The starting design is a 94-residue minibinder that has no reliably predicted position on its target, the (3R)-hydroxymyristoyl-ACP dehydratase of Cytophagales, whose sequence here may be a single domain. All structures and outcomes below come from computation, and none reflects a measured affinity.

Target sequence: MKLVPIHKGEELFRYIPQRPPFVLVDVLYEKGALHVVSGFTINKDNPLLERGLLTEGGLVENIAQTAALFAGVRFADQGLAVPIGYIAGIKDLEIKQLPAAGTSIYTRTTLTHDLVNIQVVEGEVFDEQDQLIARCELRIFIKGDE

Starting binder sequence: GKDDEPEFFLFGDQTPENPDNYPDDIKDKALSQDLSPEVKKAIRKLYKKQKKKVKEAIKNGEDRIDAIKKRALHYMKDLFDLAIEEGVIEVKIV

Predicted structure:
Amino acid sequence: MKLVPIHKGEELFRYIPQRPPFVLVDVLYEKGALHVVSGFTINKDNPLLERGLLTEGGLVENIAQTAALFAGVRFADQGLAVPIGYIAGIKDLEIKQLPAAGTSIYTRTTLTHDLVNIQVVEGEVFDEQDQLIARCELRIFIKGDE
Amino acid sequence: GKDDEPEFFLFGDQTPENPDNYPDDIKDKALSQDLSPEVKKAIRKLYKKQKKKVKEAIKNGEDRIDAIKKRALHYMKDLFDLAIEEGVIEVKIV
Repeated sequence: MKLVPIHKGEELFRYIPQRPPFVLVDVLYEKGALHVVSGFTINKDNPLLERGLLTEGGLVENIAQTAALFAGVRFADQGLAVPIGYIAGIKDLEIKQLPAAGTSIYTRTTLTHDLVNIQVVEGEVFDEQDQLIARCELRIFIKGDE
Repeated sequence: GKDDEPEFFLFGDQTPENPDNYPDDIKDKALSQDLSPEVKKAIRKLYKKQKKKVKEAIKNGEDRIDAIKKRALHYMKDLFDLAIEEGVIEVKIV
């Protein structure tokens, strides 16, 4: 997979509410009407590691922050304030491999249902060899306009 | 929620406005969910443990804000581990 960054590092802060040290996405590679692809390089100092591997919680958070990036880009492209969202549910979490510190992962979220204040997204995480290593369905509650 | 379909709002998109509130914010959001009394008790027990670790770290010379942020991340990990252990999140390893 050949990916070219659209935005990286602190440029993402206009699209997502998370800030260091809680940021688990560091590149936006793709954006479309129903999806985004993020990148994340797993630093050896990441506190969500266990025995050198990013934990299940780290993968879920990476997927959730990628979904937040999708929502943030979508609202920002419409000239609207970026909303705050919450994970309302996690379903069908399947993990084939926990990725190691020092490697990068690529995460795609695809919007499958848009239910006013709830977005349903499919999340897929890939390793550097383009192998699917984790997937889940997220339900994201979008806090109302402010 | 349903017995075999976990529904919870453990965390995922928190941006603390005040770093001093990081452990409290995470705890409060976790406790706001529809979880069993046993899971909520475990969440509070983990919170107390993390607060003790923050106080100890500051006493040992760590910067106060850095100590809070680091332990908040460890608390998030502990909450995910608890959610998986208690079946709040179902994980299929393939």

The first candidate makes the replacement Lys92Ala in a binder loop, and predicted affinity decreases. The binder has no dependable placement with either residue, so the decline cannot be traced to a contact.

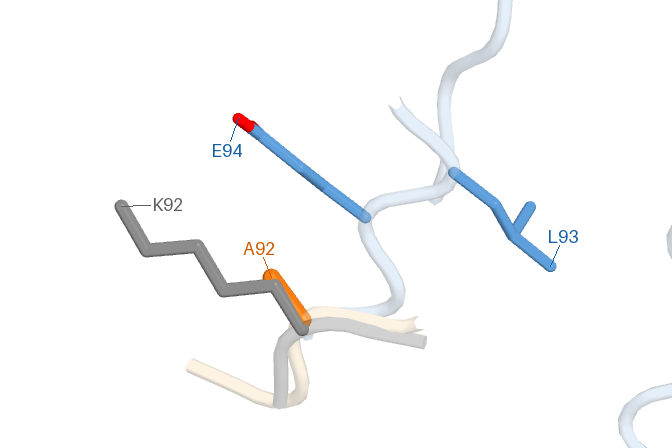
Lys92Ala near target Leu93 and Glu94, with the old side chain in gray, the new one in orange and the target's residues in blue. These views use one predicted model apiece and draw its polar contacts as dashes; the discussion ignores those that don't recur across predictions.

Phe80His, in the binder's third helix, also comes out behind the starting design in the prediction. A hydrophobic ring becomes smaller and more polar, but with the binding mode still uncertain, the cause is unclear.

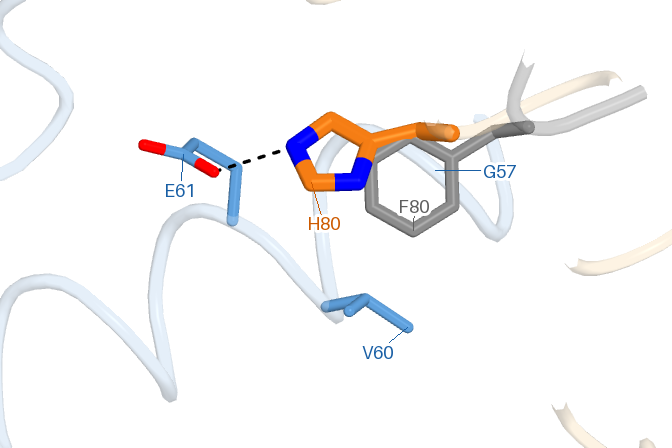
Phe80His with target Gly57, Val60 and Glu61.

With Leu73Ile, in the same helix, predicted affinity is essentially unchanged. Moving the branch point of this side chain leaves the binder's position unresolved, and the starting design is kept.

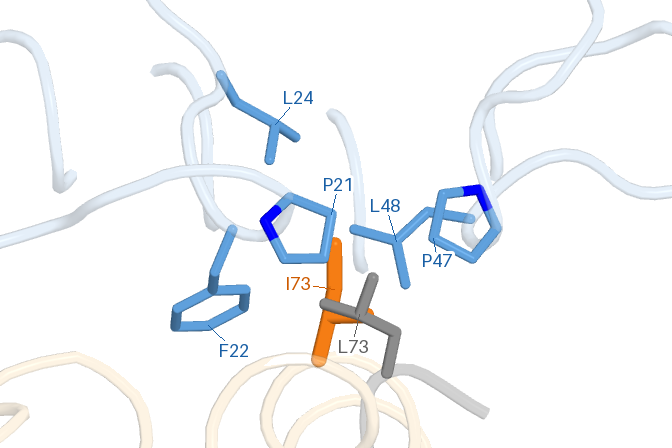
Leu73Ile with target Pro21, Phe22, Pro47 and Leu48.

Ile93Tyr, in the binder's C-terminal loop, increases predicted affinity greatly. Where the isoleucine had no trustworthy placement, the tyrosine packs against target Glu56 and Ile95 and hydrogen-bonds to Glu56. A ring tipped with a hydroxyl suits this pairing of hydrophobic and acidic neighbors, and it plausibly anchors the binder. This becomes the best design so far.

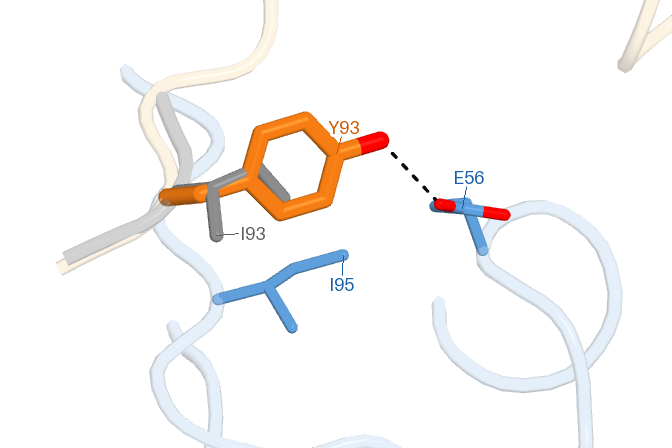
Ile93Tyr with target Glu56 and Ile95.

When Tyr93Val is tried on that design, predicted affinity is much lower. The contacts with target Glu56 and Ile95 give way to an uncertain placement once more. Valine, like isoleucine, is a branched aliphatic residue without a hydroxyl, suggesting that the site needs tyrosine's reach, its hydrogen bond, or both. Tyr93 stays.

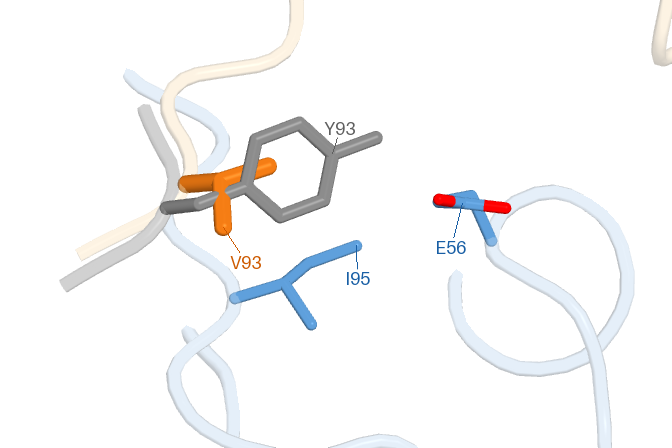
Tyr93Val with target Glu56 and Ile95.

Glu5Val, in the binder's N-terminal loop, comes out ahead in the prediction. Neither residue touches the target consistently, and binder Met76 stops packing on target Phe22, so the contacts do not explain the gain. Val5 joins Tyr93 in the best design so far.

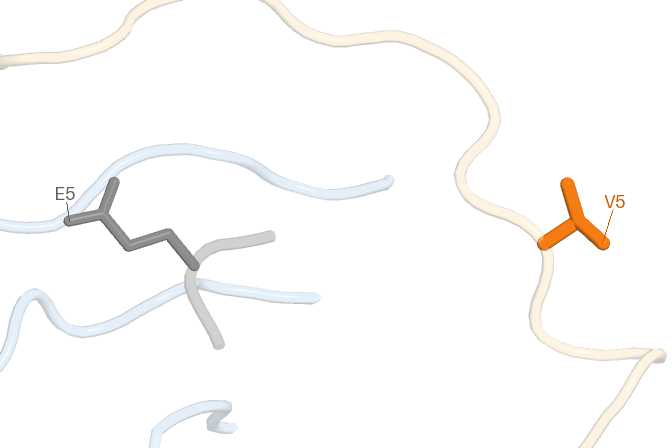
Glu5Val, with the old binder laid onto the new pose and no target residue near enough to draw.

Predicted affinity decreases sharply with Lys77Thr in the third helix. The lysine lies against target Leu48 and Thr55 and forms a salt bridge with Glu50, whereas threonine only grazes all three. Binder Tyr22 also loses contact with target Phe22. The site appears to favor a long side chain that packs along its length and ends in a positive charge.

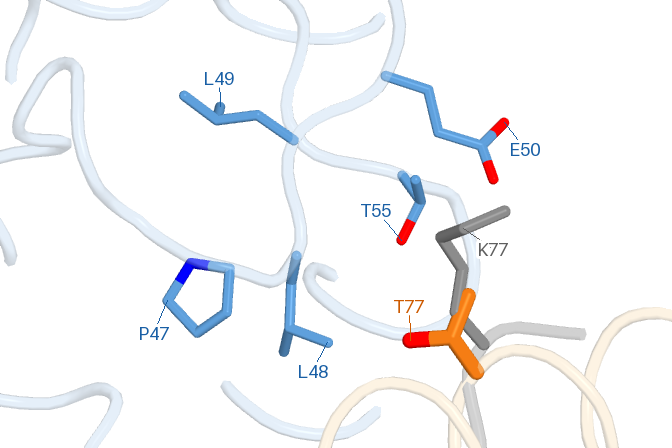
Lys77Thr with target Leu48, Glu50 and Thr55.

The candidate carrying Tyr22Trp, in the binder's first helix, comes out far behind in the prediction. Tyrosine packs on target Phe22, but tryptophan finds no lasting partner. The binder moves, separating its Lys69 from target Pro21 and its Lys77 from target Thr55. The larger ring may not fit the arrangement that tyrosine supports.

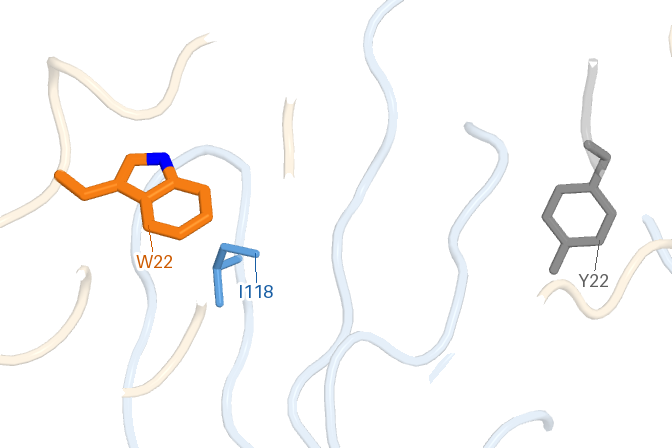
Tyr22Trp with target Ile118, the old binder laid onto the new pose.

For Tyr22Leu, predicted affinity is lower than for the best design so far. Leucine rests on target Tyr86 instead of Phe22 as the binder shifts. Binder Met76 takes up contact with target Phe22, but the same Lys69 and Lys77 contacts disappear. Since a larger and a smaller residue both disturb the pose, tyrosine's particular shape probably matters more than hydrophobicity alone.

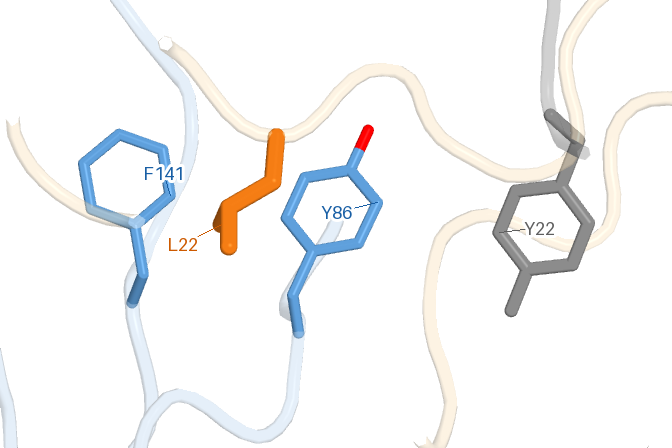
Tyr22Leu with target Tyr86 and Phe141, the old binder laid onto the new pose.

Lys69Trp, in the third helix, makes no appreciable difference to predicted affinity. Tryptophan covers target Pro21 and Phe22 as lysine does, so a positive charge seems dispensable here. Binder Gln14 gains a hydrogen bond to target Glu61 and binder Pro16 packs on target Arg19, while binder Leu73 leaves target Pro21. These changes may offset one another, and Lys69 is retained.

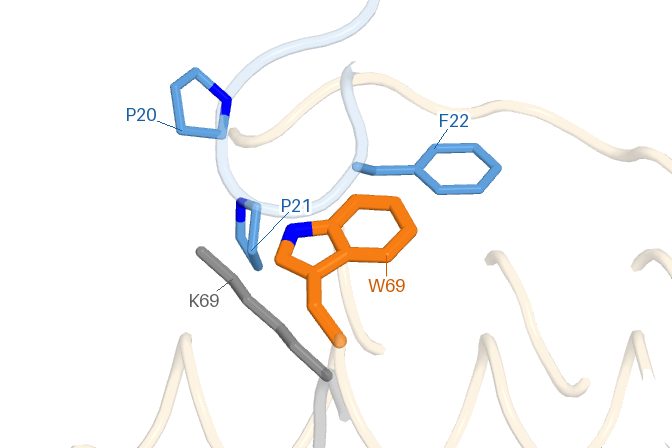
Lys69Trp with target Pro20, Pro21 and Phe22.

Predicted affinity decreases with Phe8Gln in the N-terminal loop. Phenylalanine only brushes target Ile87, and glutamine is just as marginal against Tyr86. The pose changes, however, and binder Phe9 and Tyr22 lose their packing on target Tyr86 and Phe22, respectively. Phe8 may therefore act indirectly, by holding its own loop in place.

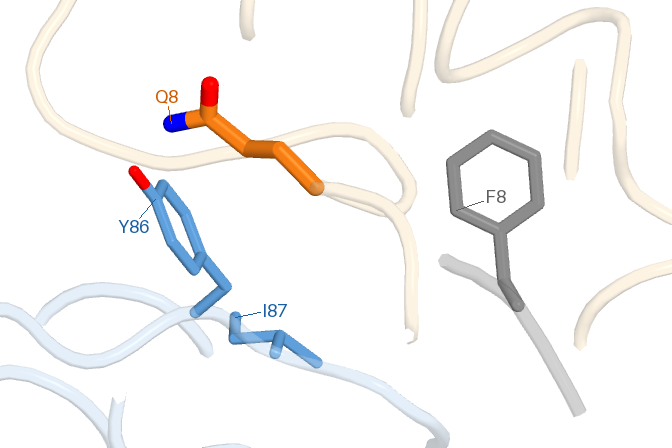
Phe8Gln with target Tyr86 and Ile87, the old binder laid onto the new pose.

Lys69Gln comes out behind in the prediction. Glutamine hydrogen-bonds to the backbone of target Arg19 and packs on Arg19 and Phe22, but gives up lysine's contact with Pro21. The binder is displaced, and its Phe9 leaves target Tyr86. Taken with the tryptophan result, this suggests that covering both Pro21 and Phe22 is worth more than the added hydrogen bond.

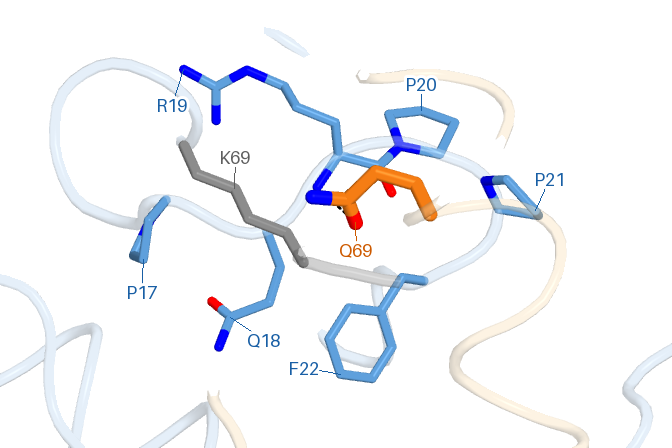
Lys69Gln with target Arg19, Pro21 and Phe22, the old binder laid onto the new pose.

With Phe9Met, in the N-terminal loop, predicted affinity is lower. Methionine keeps phenylalanine's contact with target Tyr86, yet the binder settles differently, losing the packing of its Tyr22 on target Phe22 and its Lys69 on target Pro21. A flexible chain may support the surrounding interface less well than a rigid ring.

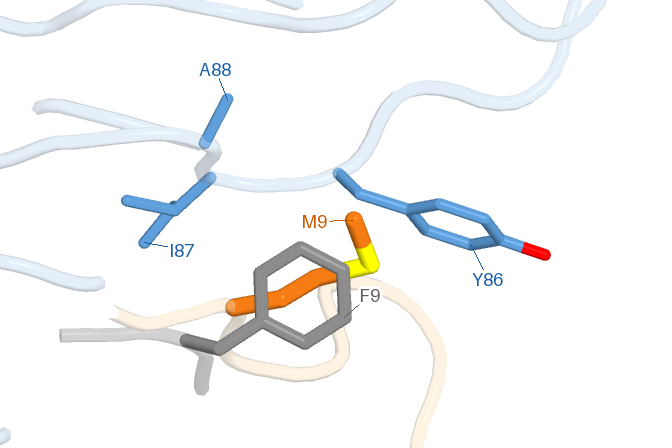
Phe9Met with target Tyr86, Ile87 and Ala88.

Phe9Leu likewise decreases predicted affinity. Leucine has no persistent contact with Tyr86 or any other target residue. Binder Ala72 gains packing on target Phe22, but binder Tyr22 loses it, and binder Leu73 parts from target Pro21. Both nonaromatic replacements thus disturb contacts elsewhere, hinting that Phe9 helps to organize the binding face.

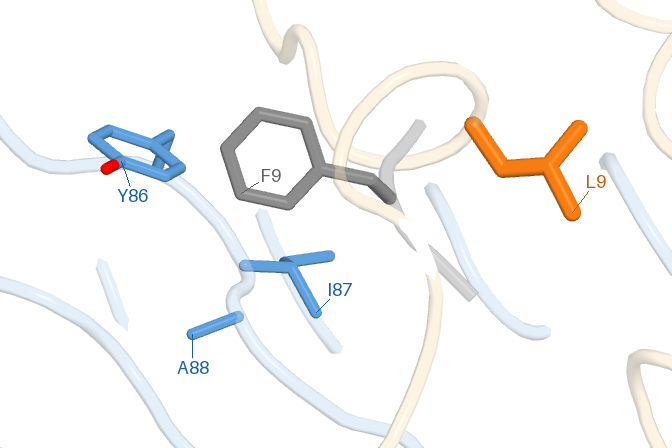
Phe9Leu with target Tyr86, Ile87 and Ala88.

For Phe8Glu, predicted affinity is far lower. A faint contact with target Ile87 is exchanged for equally faint ones with Ala88 and Gly89, while binder Tyr22 loses target Phe22 and binder Phe80 loses target Ile90. As with glutamine, a polar side chain seems to remove indirect support, and the negative charge may add to the cost.

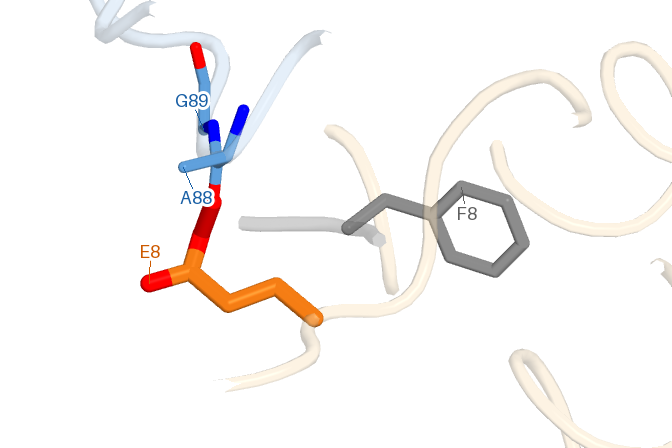
Phe8Glu with target Ala88 and Gly89, the old binder laid onto the new pose.

Glu90Thr, in the C-terminal loop, comes out about level in the prediction. Both residues make only glancing contact with target Leu93, consistent with a position at the rim of the interface. The replacement is not carried forward.

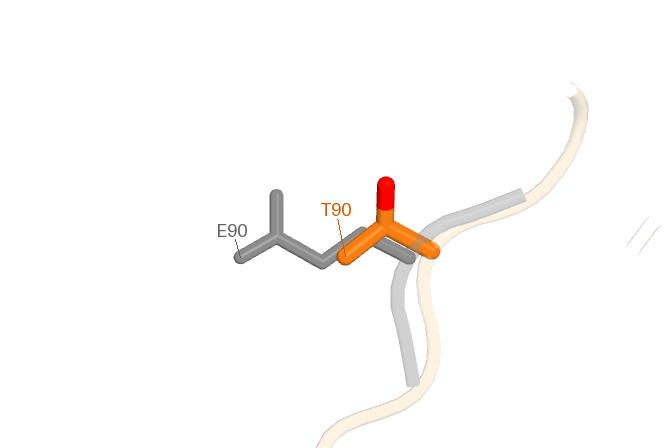
Glu90Thr, with no target residue near enough to draw.

Predicted affinity decreases with Glu7Asp in the N-terminal loop. The shorter acid loses a marginal contact with target Gly89, and the packing elsewhere is rearranged. Binder Leu10 takes over from Phe9 on target Tyr86, binder Leu73 moves from target Pro21 to Leu48, and binder Tyr22 leaves target Phe22. Because the charge is unchanged, altered loop geometry is a plausible cause.

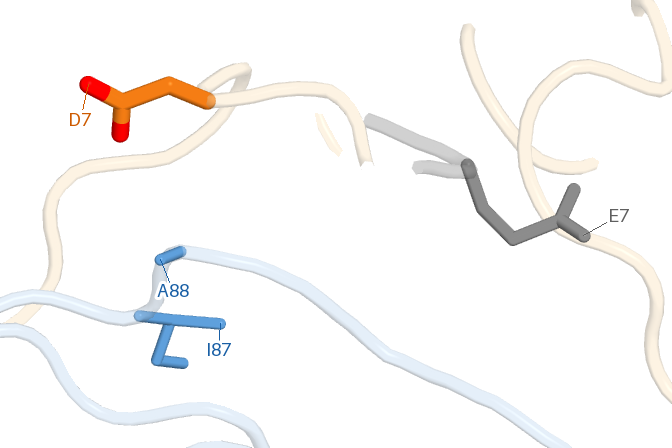
Glu7Asp with target Ile87 and Ala88, the old binder laid onto the new pose.

With His74Arg, in the third helix, predicted affinity is higher. Histidine simply packs on target Pro47, whereas arginine hydrogen-bonds to the backbone of Pro47 and Leu49 and forms a salt bridge with Glu50. Its long, positively charged side chain suits a loop offering carbonyl oxygens beside an acid. Binder Asp81 also ceases to sit close to the like-charged target Glu50. These changes appear to outweigh binder Phe9's lost contact with target Tyr86, and Arg74 is kept.

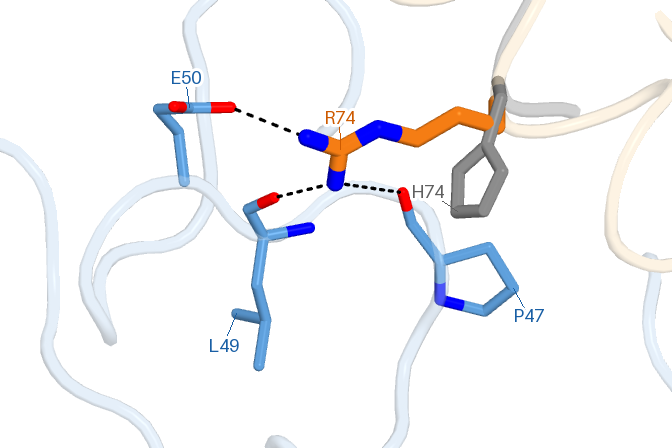
His74Arg with target Pro47, Leu49 and Glu50.

The best design overall is therefore Glu5Val + His74Arg + Ile93Tyr. It has a confidently modelled interface and comes out far ahead of the starting design in the prediction.

Final binder sequence: GKDDVPEFFLFGDQTPENPDNYPDDIKDKALSQDLSPEVKKAIRKLYKKQKKKVKEAIKNGEDRIDAIKKRALRYMKDLFDLAIEEGVIEVKYV

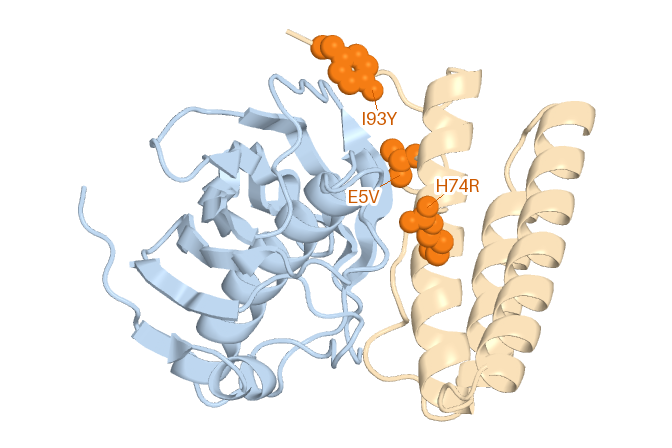
The whole final complex, with the target in pale blue, the binder in pale orange and the side chains that differ from the start as orange spheres.

On this target, the predictions favor a binder anchored by tyrosine at position 93, packing on target Glu56 and Ile95 and hydrogen-bonding to Glu56. Beside it, binder Lys92 and Val94 make backbone hydrogen bonds with the target stretch from Leu93 to Ile95. Long, positively charged side chains are favored at binder positions 74 and 77, where arginine and lysine both pair with target Glu50.

The target's Pro21 and Phe22 call for nonpolar contact. Binder Tyr22 meets Phe22, while Leu73 and Lys69 cover both residues, with tryptophan doing about as well at position 69. Binder Phe80 lies against target Glu56, Gly57, Val60 and Ile90, although its only replacement precedes a settled pose. In the N-terminal loop, binder Val5 touches target Gly89 in the final model, Leu10 packs on target Tyr86 and Ile87, and Phe11 on target Glu61. Phenylalanine is preferred at binder positions 8 and 9, apparently for indirect support.

The predictions disfavor branched aliphatic residues at binder position 93, a short neutral residue at 77, glutamine at 69, polar residues at 8, nonaromatic ones at 9, a shorter acid at 7, and tryptophan or leucine at 22. Binder Asp81 remains close to target Glu56, a possible repulsion that is untested. Across these candidates, a new local contact tends not to help when it comes at the expense of the packing around target Pro21 and Phe22.